Q: The target is a YjbQ family protein from Pseudomonadota, possibly a single domain of it, with this sequence: MRQEFFTLELVTNGQKLYEFTENTLHWIDDLNLNNGLLNLSIQHTSASLIVQENADPDVRIDLKNYFNKLVPMDENLYIHKSEGKDDMPAHIKSALTNNQISLSIKDKKLLLGTWQGLYLFEHRTSKHKRKIIHHYFGD

The starting design is a 68-residue minibinder: MSPAEELEEAVEEVVRRFPGSREARRLEYAARPALMAYRYGYDLSREEMEAILAELAREIRAFLRENQ

Modelled complex:
């Protein structure tokens, strides 16, 4: 049984979905990972992970705008205020989404649908550095 | 030319000729994931992927003709 670990670091600048699919695919190819499970986990509480369509940027724009309507940056709504207007909304958006993604690798191929991408969903409004742990468990 | 090479050339041309166009950007964004899926080999066969690449190239070429 083989295990491999990789920490991907991404710099974000504002609320957006940041695709990292090719980084993950490159890592799988470089290590010649064959059959197994890949777990992705984010090491933060104010950003999250999502598998989403990567062909139409309007989908990602609509997602961002919808979550901003769902969780407004209105300080009157929250008692946690010490870390800025965007902080408590970012925690809520992270709680409503995923901090992990589980994926299959078969015959050295990550089993994604053609239009699926791997995204970091940044919920804060300023520049941040985010860490995504890749953990392979397989052959 | 292969379907991947045809699509890559079409994308380069549309981006070069229409750098501020929202529609050109959408066509580019559709093409890039398909090329990535083709390069790494997701769940579709090579033939199925090549058909997708060819259709995307055709859509871009139609845009280029309509916007001469």
């Amino acid at each position: 049984m083989r295990q491999e670990f990789f920490t991907l670091e991404l710099v974000t600048n504002g609320q957006k979905l940041y695709e990292f699919t090719e980084n993950t695919l490159h890592w799988i190819d470089d290590l010649n990972l064959n059959n197994g499970l890949l777990n992705l986990s984010i090491q933060h509480t104010s950003a999250s992970l999502i598998v989403q369509e990567n062909a139409d940027p309007d989908v990602r724009i609509d997602l961002k705008n919808y979550f901003n309507k769902l969780v407004p940056m209105d300080e009157n709504l929250y008692i946690h205020k010490s870390e800025g207007k965007d902080d408590m909304p970012a925690h809520i958006k992270s709680a409503l989404t995923n901090n992990q993604i589980s994926l299959s690798i078969k015959d050295k191929k990550l089993l994604l649908g053609t239009w699926q991408g791997l995204y970091l969903f940044e919920h804060r409004t300023s520049k941040h550095k985010r860490k995504i742990i890749h953990h392979y468990f397989g052959d | 030319m292969s379907p991947a090479e045809e699509l890559e050339e079409a994308v380069e041309e549309v981006v070069r000729r229409f750098p501020g166009s929202r529609e050109a950007r959408r066509l580019e964004y559709a093409a890039r994931p398909a090329l990535m899926a083709y390069r790494y080999g997701y769940d579709l066969s090579r033939e199925e992927m090549e058909a997708i690449l060819a259709e995307l190239a055709r859509e871009i070429r139609a845009f280029l003709r309509e916007n001469q």

How does it sit on the target?

A: Mostly along its second helix. Binder R22 and R26 form salt bridges with target D58, and binder Y29 lies against target P57. Binder M36, R39 and Y40 meet the target helix carrying T21, E22 and L25, and binder Y42 spans target L25, L112 and T114. Binder P33, A34 and A37, with M49 and I52 from the third helix, gather around target T114 and W115. All structures and binding changes here are computed, not measured in a laboratory.

Q: With V14L, is the binder predicted to become less sticky toward the target?

A: No, stickier, and this mutant becomes the reference. Neither valine nor leucine at this first-helix position holds a steady target contact. Elsewhere, binder Y40 gains packing and a hydrogen bond with target H26, and binder P33 reaches target A55. The effect seems indirect, perhaps through how the binder's helices settle together.

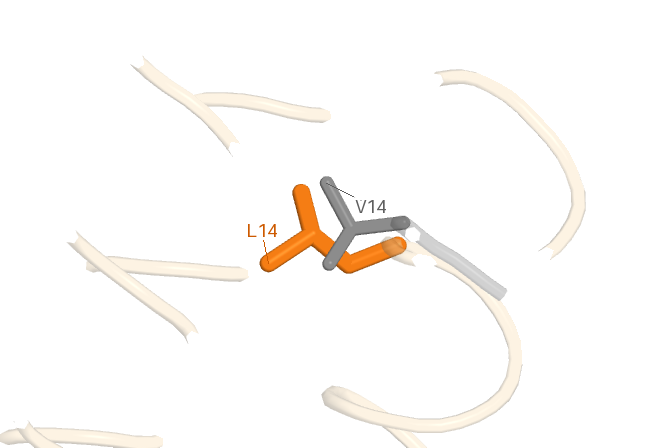
V14L, with no target residue near enough to draw; close-ups show old side chains in gray, new ones in orange and target residues in blue. Here and below, any dashes link polar atoms that lie close in one sampled model; the description keeps to bonds found in a majority of the models.

Q: What verdict would you give A37H?

A: Very unfavourable; predicted binding drops sharply, with no reliable bound arrangement. Binder A37 rests against target T114, probably in a space too tight for an imidazole ring.

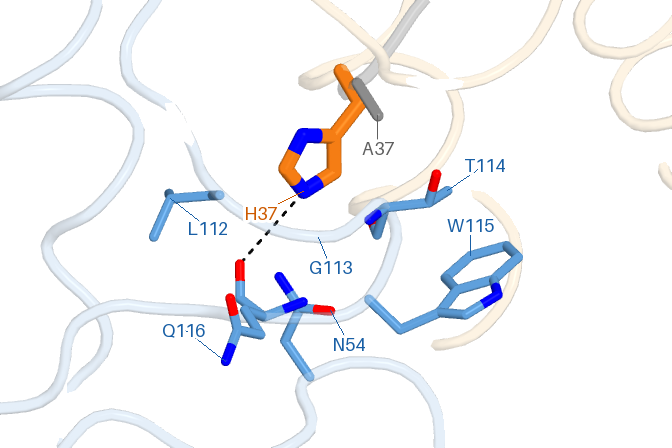
A37H beside target G113, T114 and W115.

Q: Characterise the outcome of R26K/Y40D.

A: Greatly impaired predicted binding, and no trustworthy pose. In the reference, binder R26 pairs with target D56 and D58, while binder Y40 covers target L25 and hydrogen-bonds to target E22 and H26. Lysine keeps the charge, but aspartate removes the ring and puts an acid near target E22. Their separate effects are unknown.

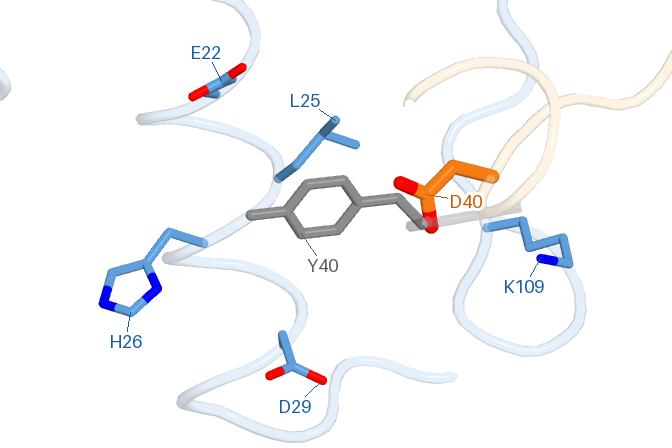
Y40D with target E22, L25, H26 and D29.

Q: Is Y40K expected to make the binder less sticky?

A: Yes, much less, and its placement becomes uncertain. A positive charge might seem to suit target E22, but lysine lacks tyrosine's broad face for covering target L25. Losing that ring plausibly hurts the aspartate mutant too.

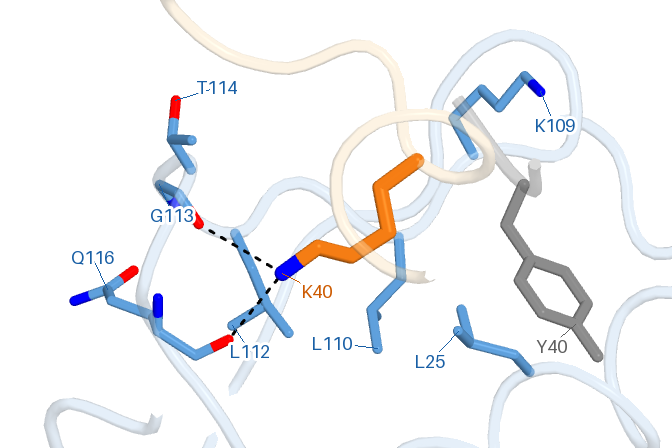
Y40K near target L25, K109 and L112.

Q: What is the verdict on Y29N?

A: Favourable; predicted binding goes up, and the reference now includes N29. Asparagine lies against target P57 just as tyrosine does. That contact evidently needs no large ring, though the contacts don't explain the gain.

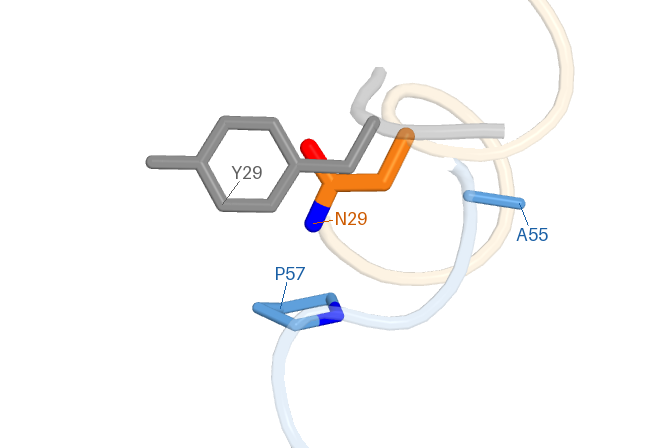
Y29N next to target A55 and P57.

Q: How would you characterise N29R/D43I?

A: Severely impaired binding in the prediction, with no dependable pose. Binder N29 touches target P57, and binder D43 makes a backbone-to-backbone hydrogen bond with target L112. Arginine may crowd the first site, or branched isoleucine may distort the binder loop at the second.

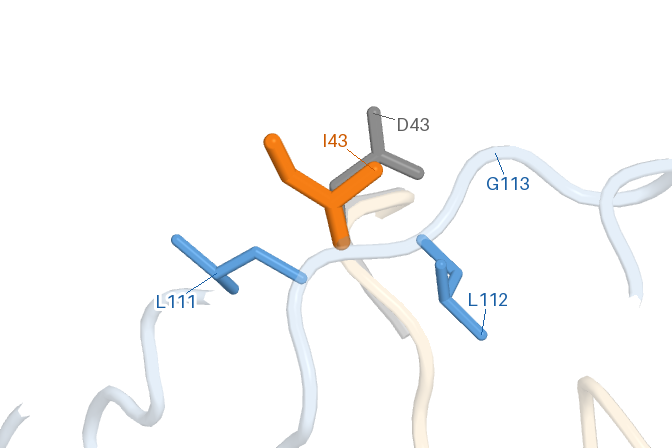
D43I beside target L111, L112 and G113.

Q: With M36E, does the modelled binder become less sticky?

A: Yes, far less, and no convincing complex emerges. Binder M36 lies across target T21, E22 and L25. Glutamate likely fails by bringing charge onto a hydrophobic contact, right beside a target acid.

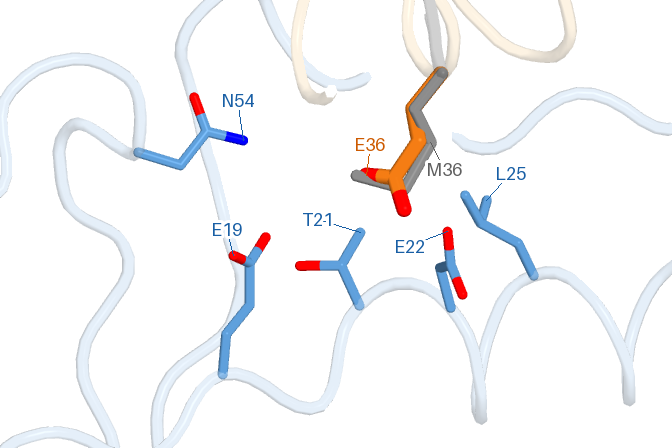
M36E among target T21, E22 and L25.

Q: What verdict does D43E get?

A: Unfavourable; computed binding goes down. The backbone hydrogen bond to target L112 gives way to glancing contact with target L112 and G113. Binder Y40 also loses its hydrogen bond to target E22, although binder R32 gains a salt bridge with target E19. With charge unchanged, the extra length may be shifting the loop.

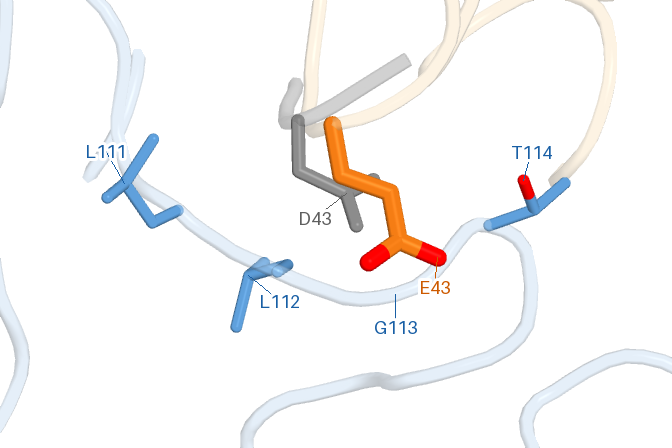
D43E alongside target L111, L112, G113 and T114.

Q: Characterise the outcome of M36Y/Y42H.

A: Strongly impaired predicted binding, without a credible pose. Binder M36 and Y42 both press on target L25, with Y42 also reaching target L112. A rigid ring at 36 could be too bulky, and histidine at 42 too small and polar; either may be responsible.

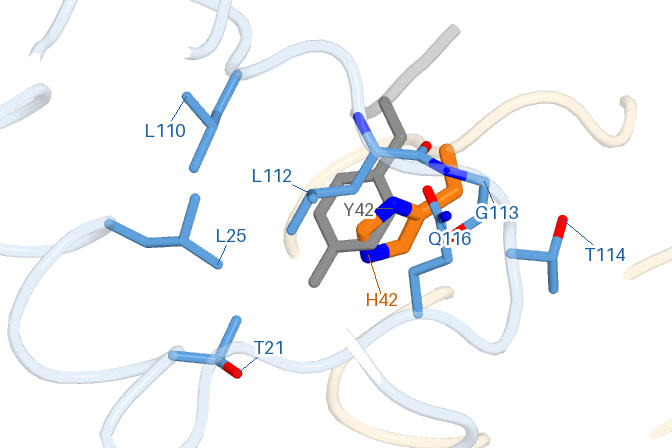
Y42H with target L25, L112 and T114.

Q: Does I52A leave the binder less sticky in the prediction?

A: Yes, much less, and the binding mode is no longer clear. Binder I52 reaches from the third helix to target W115. Alanine is probably too short, leaving a gap beside the indole ring.

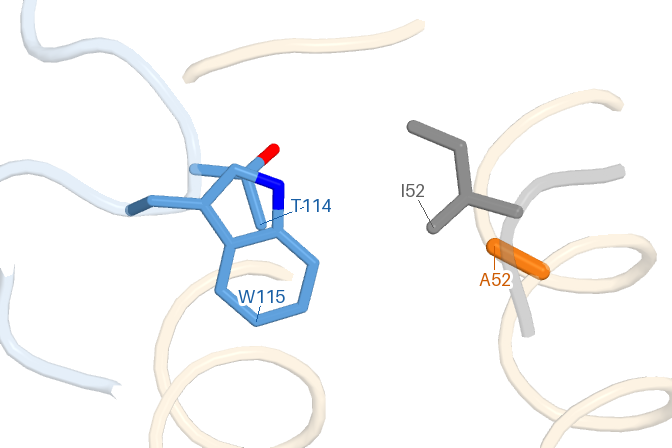
I52A near target T114 and W115.

Q: What is your verdict on R39Q/D43I?

A: Very unfavourable; predicted binding falls steeply, with no reliable placement. Glutamine cannot keep binder R39's salt bridge to target E22, and isoleucine again replaces the loop residue bonded to target L112's backbone. D43I appears in both this mutant and N29R/D43I, which makes it suspect without isolating it.

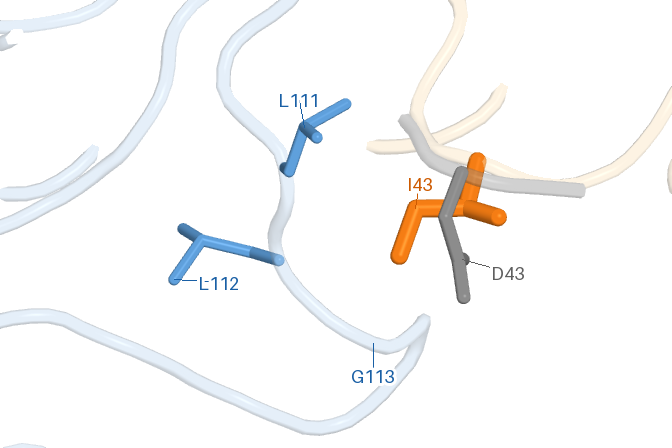
D43I against target L111, L112 and G113.

Q: Characterise the outcome of P33G/M36L.

A: Improved predicted binding, and both substitutions enter the reference. Leucine keeps methionine's contacts with target T21, E22 and L25. Proline at 33 sits against target N54, A55 and W115, whereas glycine only grazes target N54, T114 and W115. Binder R25, R26 and N29 gain packing on target P57, D56 and A55 respectively, while the hydrogen bonds from binder Y40 to target E22 and binder D43 to target L112 disappear. Removing a mid-helix proline may let the helix settle closer, but neither substitution can be credited alone.

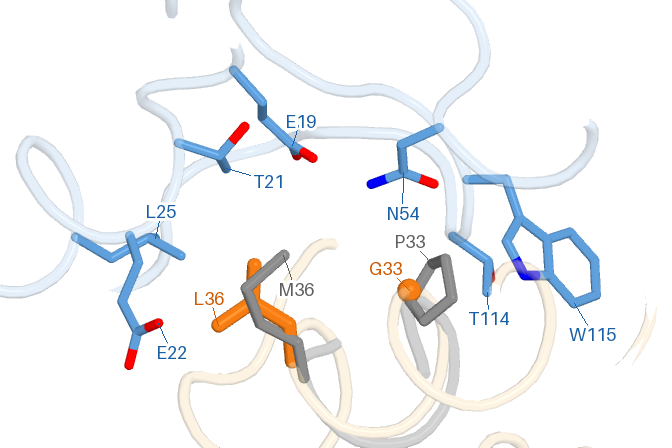
P33G/M36L with target T21, E22, L25, N54 and W115.

Q: Is the binder predicted to be less sticky with A34R/L56M?

A: Yes, far less, with no well-defined pose. Binder A34 and L56 both touch target W115 in the reference. Arginine seems the likelier problem, putting bulk and charge where a methyl group fits, but methionine may contribute.

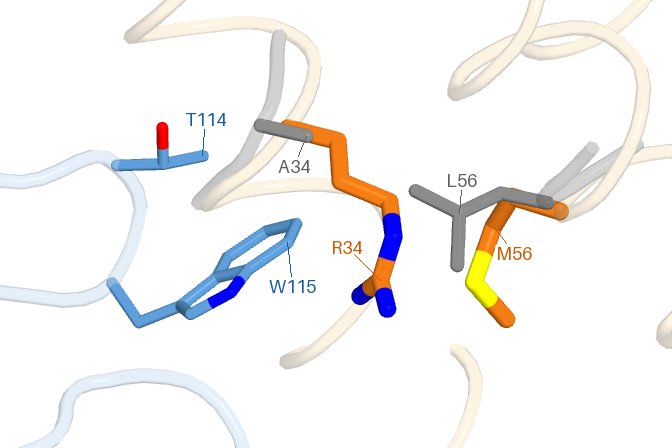
A34R/L56M around target T114 and W115.

Q: What verdict would you give N29A/A30R?

A: Favourable; modelled binding rises, and this becomes the reference. Alanine at 29 keeps asparagine's contacts with target A55 and P57. Position 30 retains its backbone hydrogen bond to target W115, and arginine adds packing against target A55 and W115, though binder R25 loosens from target P57. Arginine's long chain suits an indole neighbour and alanine favours helices, so either could help.

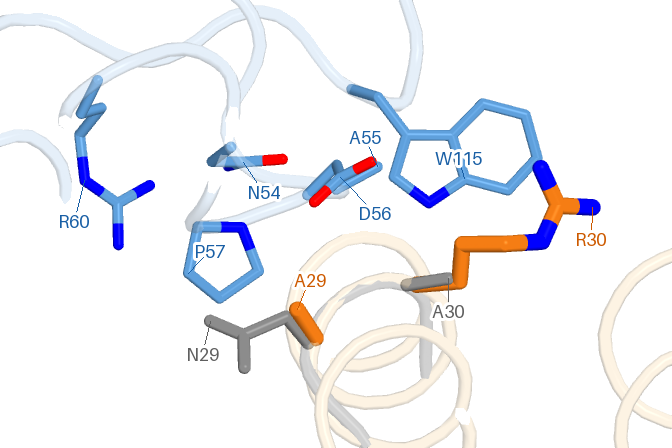
N29A/A30R with target A55, D56, P57 and W115.

Q: How would you characterise R25E/Y40H?

A: Greatly impaired predicted binding. Binder position 25 only brushes target P57 with either residue. Histidine at 40 keeps target L25 but loses target E22. Binder Y42 gains target G113, yet binder R39's salt bridge to target E22, binder R30's hydrogen bond to target W115 and binder R26's packing on target D56 all go. The smaller ring may be responsible, or the new negative charge near the target's acidic 56–58 stretch.

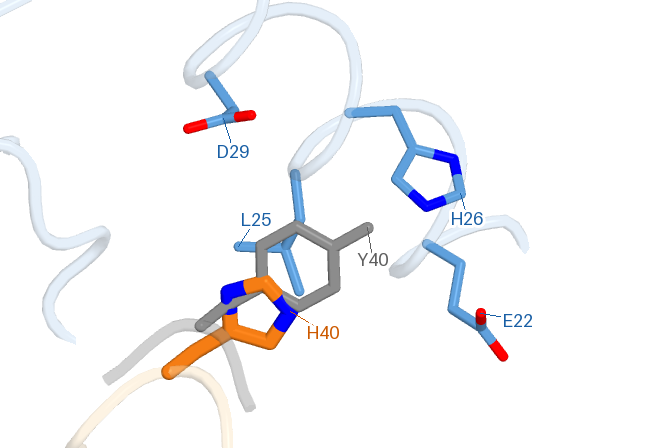
Y40H beside target E22, L25, H26 and D29.

Q: With D43G/S45P, is the binder expected to become less sticky?

A: No, about equally sticky, so the reference stays. Glycine at 43 turns a light touch on target L111, L112 and G113 back into the backbone hydrogen bond with L112, and binder Y42 gains target G113. Position 45 has no steady contact either way. Restoring that bond brings no net gain here, and the aspartate appears dispensable.

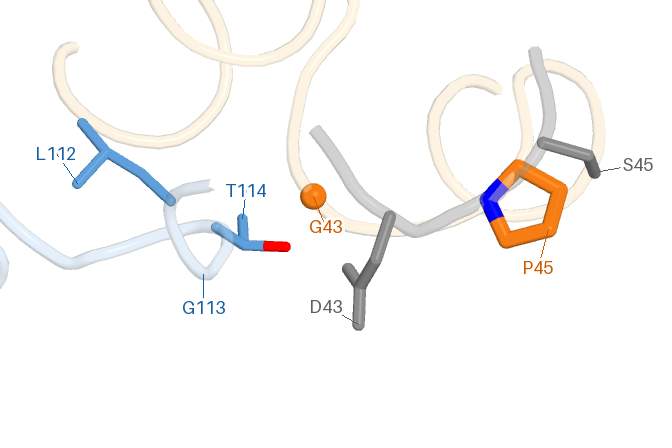
D43G/S45P near target L112, G113 and T114, with the old binder overlaid on the new pose.

Q: What is the verdict on G41F?

A: Very unfavourable; predicted binding drops sharply. Binder G41 just skims target K109 and L110, while F41 makes a backbone hydrogen bond to K109. Binder Y42 and D43 gain hydrogen bonds to target T114's backbone, but binder Y40 loses its packing on target E22. The added bonds don't explain the drop; the turn may need a backbone shape that glycine adopts most easily.

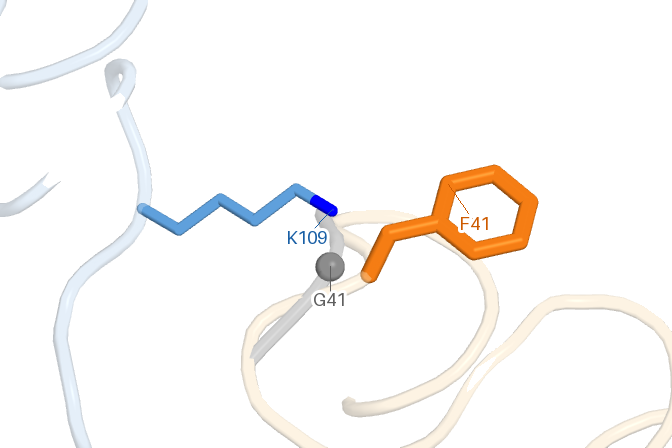
G41F next to target K109.

Q: Characterise the outcome of E23R/A24G.

A: Essentially unchanged predicted binding, and neither substitution is kept. These binder positions have no steady target contact before or after, which probably explains their tolerance.

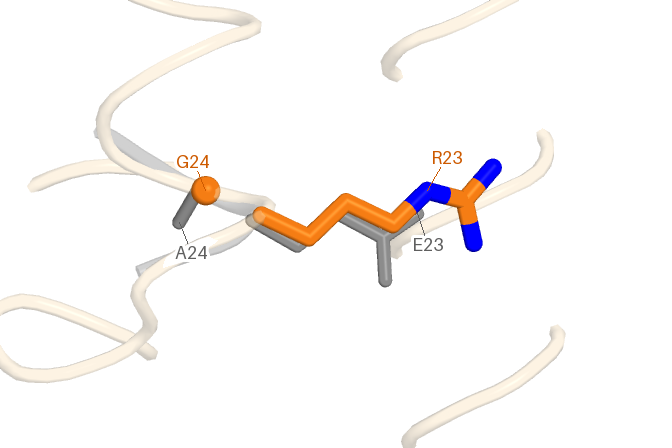
E23R/A24G, with no target residue close enough to show.

Q: Does G41D/D43V make the binder less sticky in the prediction?

A: Yes, much less. Aspartate at 41 turns a faint contact into packing and a salt bridge with target K109, and valine at 43 goes from aspartate's light touch to resting on target L111. As with G41F, new contacts accompany a large loss, consistent with the turn needing glycine, although the branched valine may share the blame.

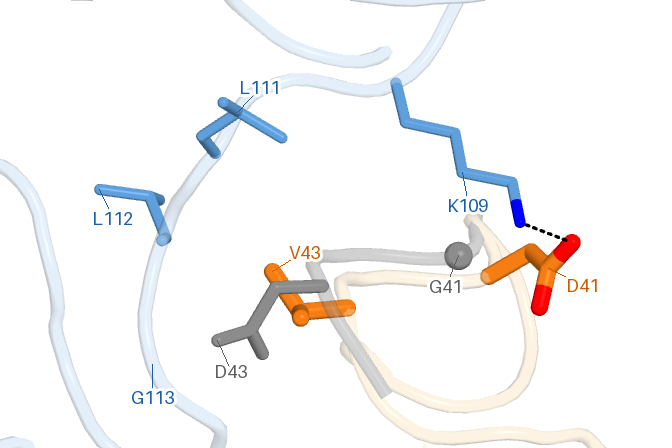
G41D/D43V with target K109, L111, L112 and G113.

Q: Which design comes out best overall?

A: The one carrying V14L/Y29A/A30R/P33G/M36L. Its modelled interface is confident, and it is predicted to bind far better than the starting design: MSPAEELEEAVEELVRRFPGSREARRLEARARGALLAYRYGYDLSREEMEAILAELAREIRAFLRENQ

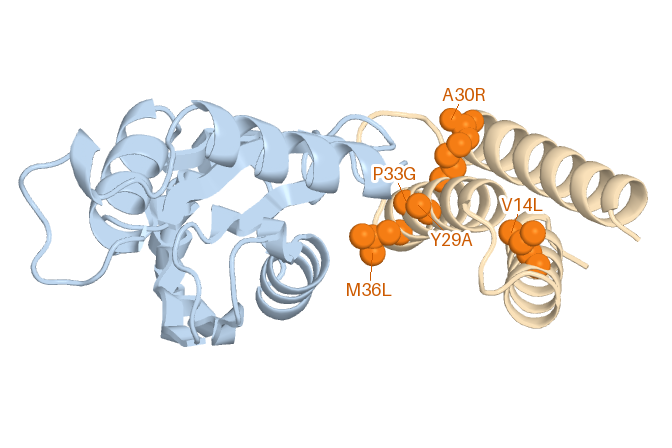
The final complex, with the target pale blue, the binder pale orange and side chains that differ from the start as orange spheres.

Q: What does this target want from a binder?

A: The predictions favor close, largely hydrophobic packing on two patches. Around target T114 and W115, that means small binder residues at 34 and 37 and a substantial hydrophobic one at 52, supported by M49. Around target L25, it means an aliphatic residue at binder 36 and tyrosines at 40 and 42, with the evidence firmest for 40.

At the edges, the best design pairs binder R22 and R26 with the target's acidic D56/D58 site, and binder R39 with target E22, though none of these arginines is tested alone. Binder A29 with R30, and G33 with L36, are favored as pairs, and L14 helps from outside the interface.

The predictions argue against bulk at binder 37, shrinking 52, charge in place of the packing at 36 or 40, and replacing G41. Glutamate at 43 is disfavored, and branched residues there are suspect. An added hydrogen bond or salt bridge from this loop is no assurance of better predicted binding.